An aspartate on one of the target's helices offers its negative charge to a cluster of basic side chains on the binder, a nanobody of 122 residues. The target is molybdenum cofactor guanylyltransferase from Alphaproteobacteria, possibly just one domain of it. Every structure and outcome here is a computed view of the interface, and none is a laboratory measurement.

Target sequence: MNAAFGQLGNDKVLGCVLAGGQSRRMGGGDKGLLDLGGKTMLETVLGRLTPQLPNVILNANGNPDRFSHLEFPVVPDPVGDYAGPLAGILAGLTYANDHLPHVSHVLSVAADTPFFPTALVSRFCQAVPADRPVIALASSSDKLHPVFGLWPVELRSDLFQWLETGQTGKVLAFVDRHDSVEVSFDVDTKTGLDPFFNVNRPDDLDILRKALSPHTT

Starting nanobody: QVQLVESGGGSVQPGESLRLSCQASGRITSAIRMAWYRQAPGKQRELVARILYDGTTNYGDSAWGRFTISRDNTRNTVYLQMTSLNVEDTAVYYCNGKYLGPTPRNPSKDYWGRGTQVTVSS

Folding the sequences together gives this model.
């Protein structure tokens, strides 16, 4: 009973964790390897994502051995200079096209957002039609989170050409060329934090660590 | 349905400035992009300026260096500041917005205002 609604199975989705965050672009260490209460941020992200998806890869440039303890494929950007998240999304689309013929969509996930919703995959799979390419993007608290998106593998060639012709690496400029839907998520009532709260500064880590504490005085 | 309402048009002399406003009935923070287009008599509608959700801006060739798109998310308003106007800028100016779709069956849509007339004459 596959009705005319979005009924994408999670077995058709590849998770792509964009592990080359802002720290890499600024010459610092990998943000995802920062400790968060006994586990790294990236370990926390993967622990949250893998129960939702059978297939997950990491997108990162440089020596993949720094992630070898995680035991996931590490896939570099397929194009030269990094111009934003679109290069990592293309890495996921290319990996799926080349290695996973049953996968029709890539779900991009940020490595700096360890408390993203546990319903992330199910909500995205319900949001897209099975029979045509539609991009889905996450939102919460009246903000878009374009790094959290569901991308049809069918769009791989268009994204490749977009980046090869020197077009902008801005996610929403590419999305503007295609059909898209919003997937809206509520604030987590247990933590009081937006589920897409991300780490950009050292103070943000302290906020997350405090949210993990059993209590305060 | 999103409604977009332009204002601030009028008649000015060459070299003068105008500021157009576009009031949206829906939140502009939910738009993929907001834009200004224009259409002169006998010509096709052309892009003047656009601003993406993340603040990235792009300008059409005729507007580059003279016009500035901006937004006020609190007022749900998009602006076009036009300077150094000349006769070739005479057109109806249209506000446009592209919003993410609410359901799988109704993906992203473009919405258009009715337009506001700008006339530059000596």

Numbering runs sequentially along each chain and follows no antibody scheme. Edits are always in the binder, and each design is compared with the working design, the best so far.

The first design makes S108Y in CDR3, where Ser108 rests on the target's Ser180 and hydrogen-bonds to its backbone. The edit is predicted to be strongly affinity-reducing. No reliable binding pose emerges, perhaps because a large ring cannot fit where the backbones run so close.

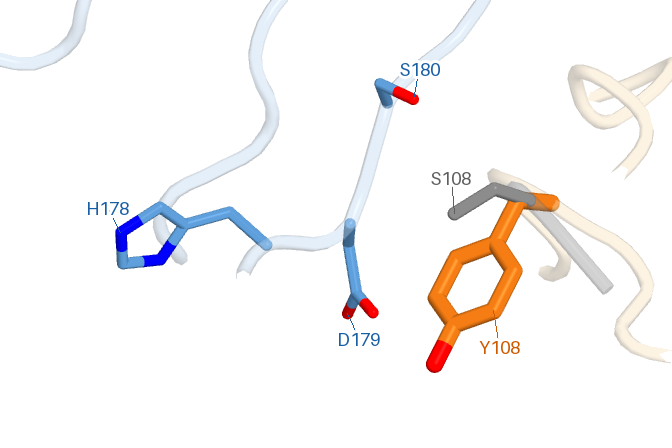
S108Y is shown near target His178, Asp179 and Ser180, with the old side chain gray, the new one orange and target residues blue. Each close-up shows one of several predicted models, with close polar atoms joined by dashes; the text counts only contacts that most of the models share.

S108T alters the same serine against target Ser180, keeping a hydroxyl. The result is a large predicted affinity loss. The binder again cannot be placed with confidence, suggesting that even an added methyl is awkward in this design.

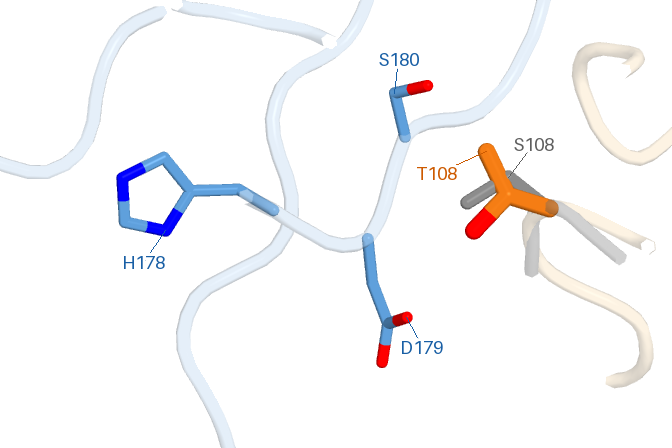
S108T is shown with target His178, Asp179 and Ser180.

R50K replaces a CDR2 arginine that forms a salt bridge with that helical aspartate, target Asp176. It seems not to matter for predicted binding, and Arg50 stays. Lysine only grazes Asp176, so this bridge looks dispensable, possibly because the binder's Arg33 and Lys98 also pair with the aspartate.

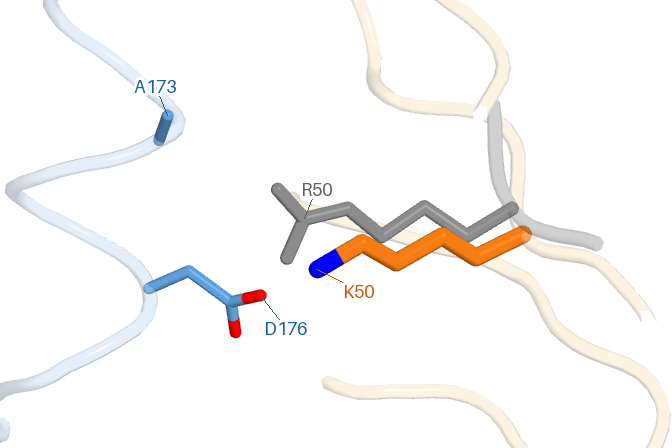
R50K is shown with target Ala173 and Asp176.

L52M and L100I come together. Leu52 in CDR2 touches target Ala173, while Leu100 in CDR3 lies against Leu144 and the strand from Ser180 to Glu182. The pair is classed as affinity-neutral in the prediction and is not kept. Met52 still meets Ala173, Ile100 adds Leu137, and the binder's Asp54 gains a salt bridge to target Lys170, all without net benefit.

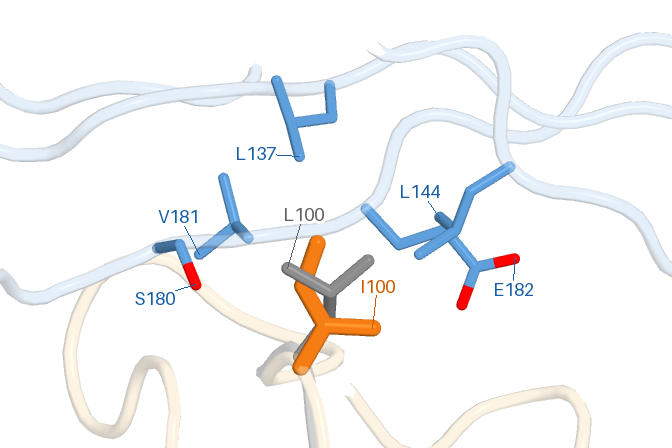
L100I is shown with target Leu137, Leu144, Ser180, Val181 and Glu182.

P104L changes a CDR3 proline that sits on target Ala127 and Val128, its backbone hydrogen-bonded to Arg132. Predicted affinity falls steeply. No dependable pose remains; proline's rigid ring probably shapes the loop for this surface.

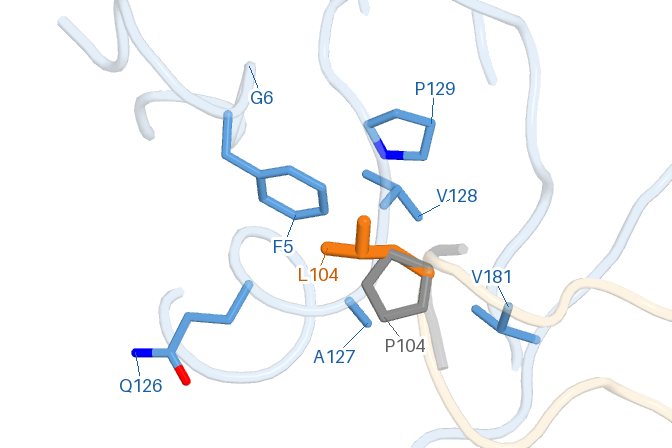
P104L is shown with target Phe5, Gly6, Gln126 through Pro129, and Val181.

R33Q removes the charge from CDR1's Arg33, which lies against target Asp176 in a salt bridge. This seems to hurt predicted binding badly. The pose becomes uncertain, suggesting that a neutral amide cannot stand in for the charge pair.

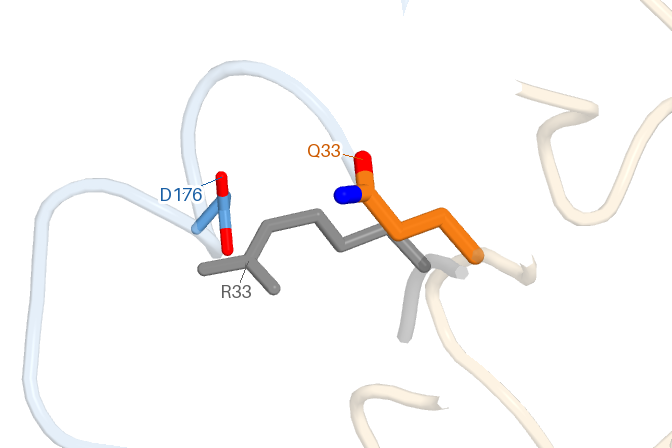
R33Q is shown with target Asp176.

L52F puts a ring in place of the leucine touching target Ala173. The edit is predicted to be affinity-enhancing and enters the working design. Phe52 spans Leu172, Ala173 and Asp176, and this wider coverage of the helix likely outweighs the loss of Lys98's hydrogen bond to the target's His178 backbone.

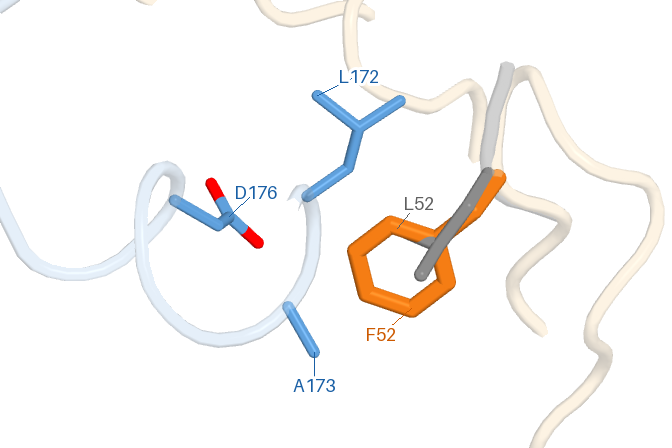
L52F is shown with target Leu172, Ala173 and Asp176.

R105T shortens a CDR3 arginine resting on target Phe5. Predicted affinity is about level, and the edit is left behind. Threonine gives up Phe5 and only brushes Arg132, so the original contact appears to add little.

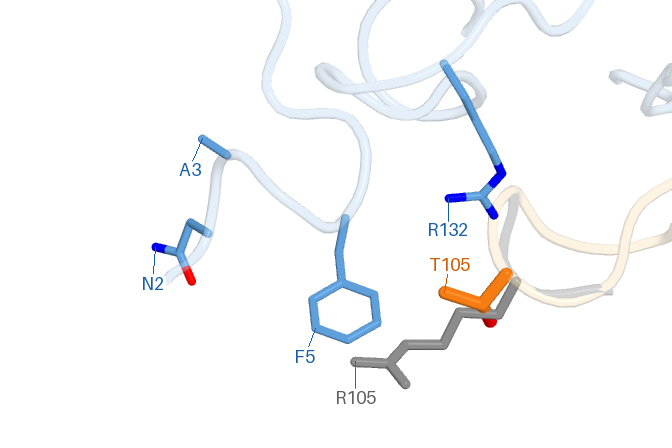
R105T is shown with target Asn2, Ala3, Phe5 and Arg132.

Y53K replaces a CDR2 tyrosine that lies against target Leu144 and Leu172 and hydrogen-bonds to the Leu144 backbone. The edit appears very harmful to modelled binding. No credible pose is found, plausibly because a flexible, charged chain is a poor substitute for a ring among leucines.

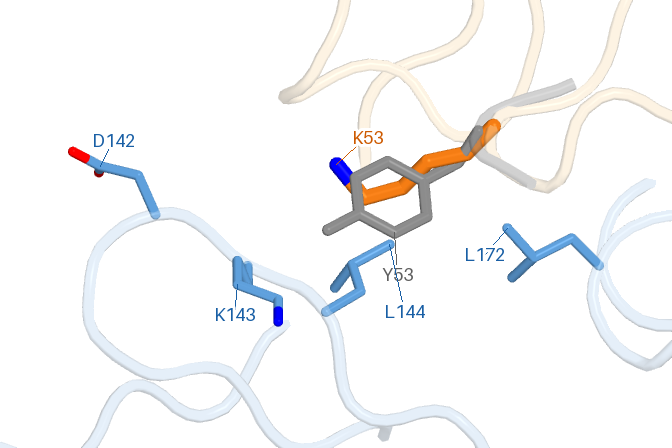
Y53K is shown with target Asp142, Lys143, Leu144 and Leu172.

The next design combines R27Q and F52M. Arg27 in CDR1 has a salt bridge to target Asp142, and Phe52 covers Leu172, Ala173 and Asp176. The prediction classes the pair as strongly affinity-reducing. Gln27 has no lasting contact and Met52 reaches only Ala173. Both lose something, so neither can be blamed alone.

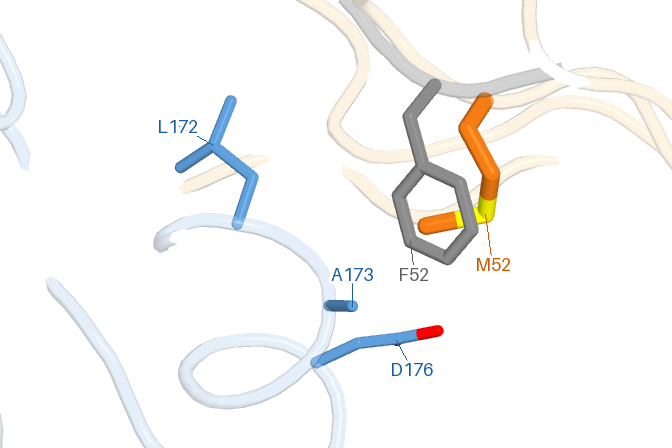
F52M is shown with target Leu172, Ala173 and Asp176.

S30A is paired with S108T. Ser30 in CDR1 has no consistent target contact, while Ser108 hydrogen-bonds to target Ser180. The outcome is a predicted affinity loss. This time a pose holds: Ala30 stays free, and Thr108 keeps the hydrogen bonds but leans on Asp179 instead of Ser180. The earlier threonine result casts suspicion on position 108, though Ala30 may contribute.

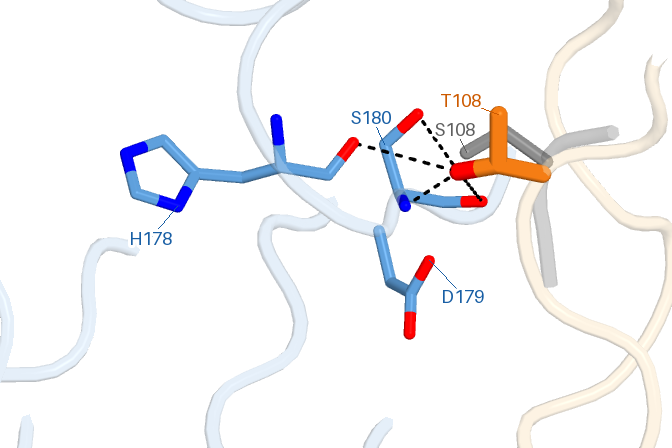
S108T is shown with target His178, Asp179 and Ser180.

R27P and R33L replace the CDR1 arginines paired with target Asp142 and Asp176, respectively. Together they seem to hurt predicted binding. Pro27 still touches Asp142, Leu33 hardly reaches Asp176, and Ser108 loses its packing on Ser180. New bonds from the binder's Thr29 to the Asp142 backbone and Arg50 to Asp176 apparently cannot repay the lost salt bridges.

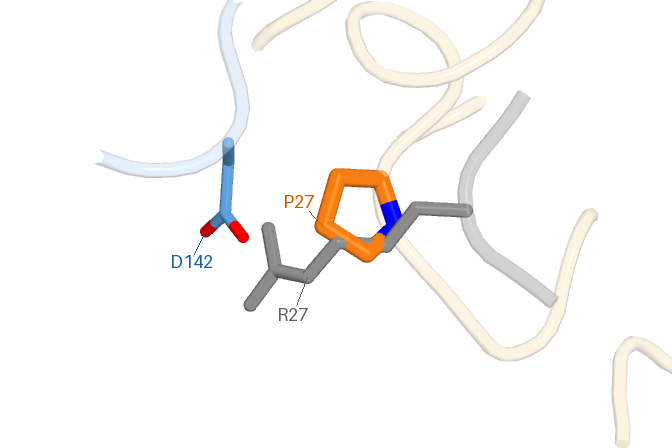
R27P is shown with target Asp142.

I28P changes a CDR1 isoleucine with no regular target contact. It is predicted to be affinity-enhancing and joins Phe52 in the working design. Pro28 also stays off the target, but neighboring Thr29 gains contact with Lys143, and Lys98 recovers its bond to the His178 backbone. Proline may act indirectly by settling the loop.

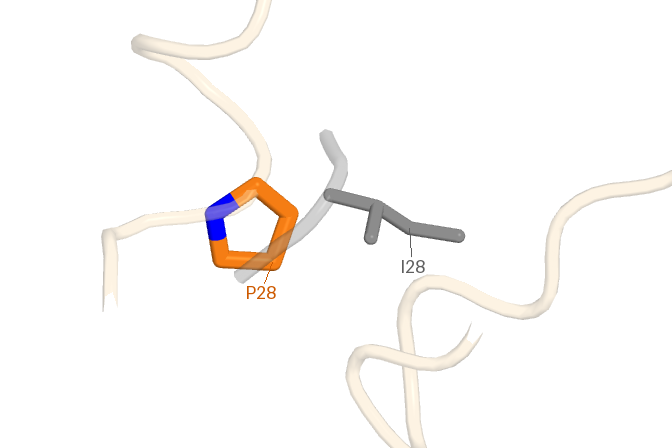
I28P is shown with no target residue close enough to draw.

P107R replaces a CDR3 proline resting on target Asp179. Predicted affinity drops. Arg107 forms a salt bridge with Asp179 but brings its charge close to the target's Arg132. Ser108 gains hydrogen bonds to Asp179 while losing its backbone pairing with Ser180, and Thr56 meets Lys170. Repulsion and the disturbed pairing probably outweigh the gains.

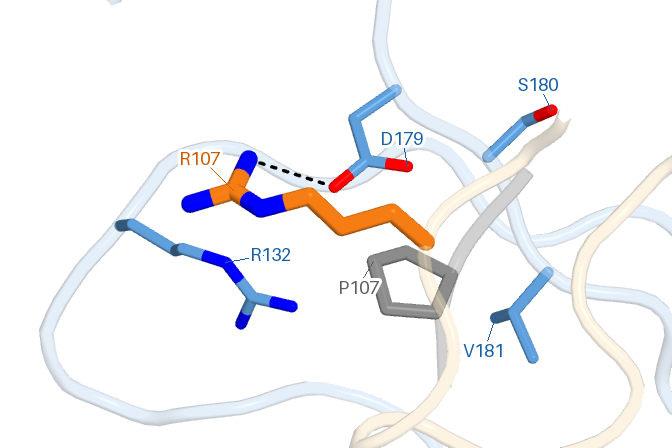
P107R is shown with target Arg132, Asp179, Ser180 and Val181.

T56F and P102S arrive together. Thr56 in CDR2 just skims target Lys170, as Pro102 in CDR3 does Glu182. The pair seems to help predicted binding, and both are carried forward. Phe56 spreads over Thr168, Lys170 and Ala173, Ser102 makes no stable contact, and Ser108 gains a hydrogen bond to Ser180. The ring's added coverage is a plausible cause, but neither edit is tested alone.

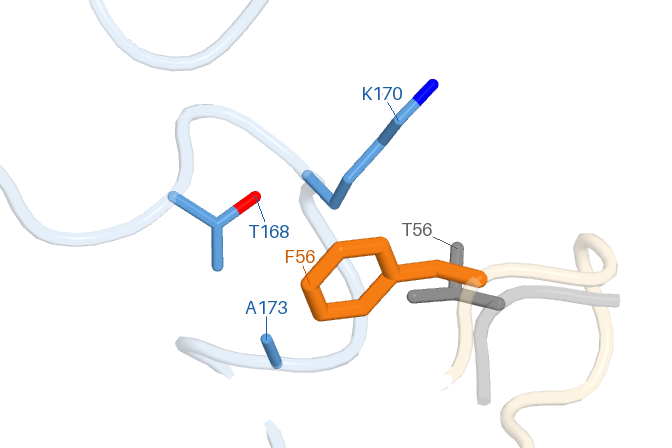
T56F is shown with target Thr168, Lys170 and Ala173.

R33Y puts an aromatic residue in place of the arginine bridging to target Asp176. It is classed as affinity-reducing in the prediction. Tyr33 touches Asp176 without a salt bridge, while the binder's Thr29 loses its hold on Asp142 and Leu144, and Ile32 leaves Leu172. As with glutamine and leucine, the missing positive charge is the likely problem.

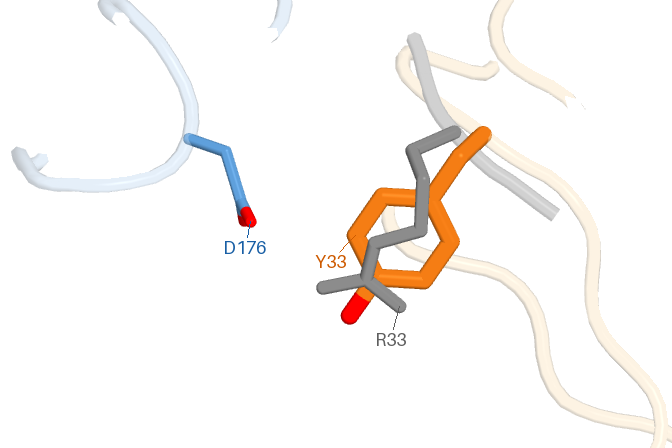
R33Y is shown with target Asp176.

T103Y enlarges a CDR3 threonine in faint contact with target Ala127 and Val181. Predicted affinity is roughly unchanged, and Thr103 stays. Tyr103 settles on Ala127 and Ser108 gains hydrogen bonds to Asp179, but Pro104 comes away from Ala127, Val128 and Pro129. The gains and losses appear to cancel.

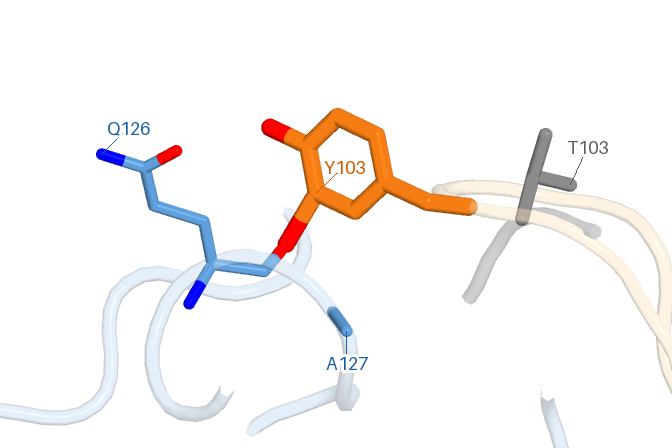
T103Y is shown with target Gln126 and Ala127.

The best design overall carries I28P, L52F, T56F and P102S. It is predicted to bind far better than the start, with a confidently modelled interface.

Final nanobody: QVQLVESGGGSVQPGESLRLSCQASGRPTSAIRMAWYRQAPGKQRELVARIFYDGFTNYGDSAWGRFTISRDNTRNTVYLQMTSLNVEDTAVYYCNGKYLGSTPRNPSKDYWGRGTQVTVSS

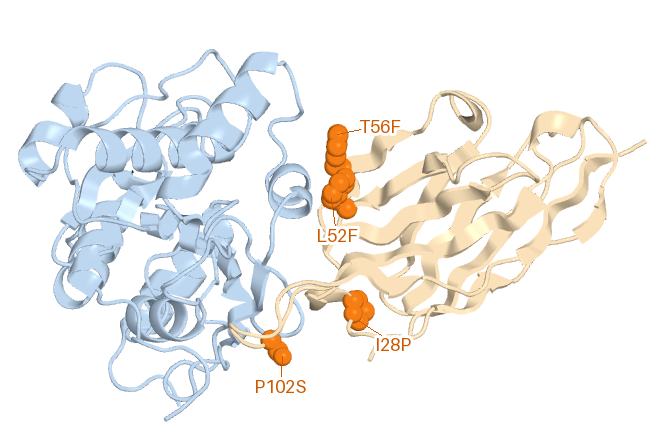
The whole final complex is shown with the target pale blue, the binder pale orange and side chains that differ from the start as orange spheres.

The predictions favor a binder that meets target Asp176 with positive charge, from Arg33 alongside Lys98; the bridge from Arg50 matters less. The neighboring surface suits aromatic side chains: Phe52 over Leu172 and Ala173, Tyr53 against Leu144 and Leu172, and probably Phe56 toward Thr168 and Lys170. In CDR1, proline is favored at 28. Arg27 is prudent to retain, though it is never edited alone and its final partner is target Glu182 rather than Asp142.

Along the target's Ser180 to Glu182 strand, the predictions favor a close fit, with an aliphatic side chain at binder position 100, backbone hydrogen bonds from Gly101, and a small serine at 108, supported by prolines at 104 and 107. They argue against neutral residues at 33, lysine at 53, added bulk at 108, and arginine at 107 beside target Arg132, where even a new salt bridge comes with weaker predicted binding.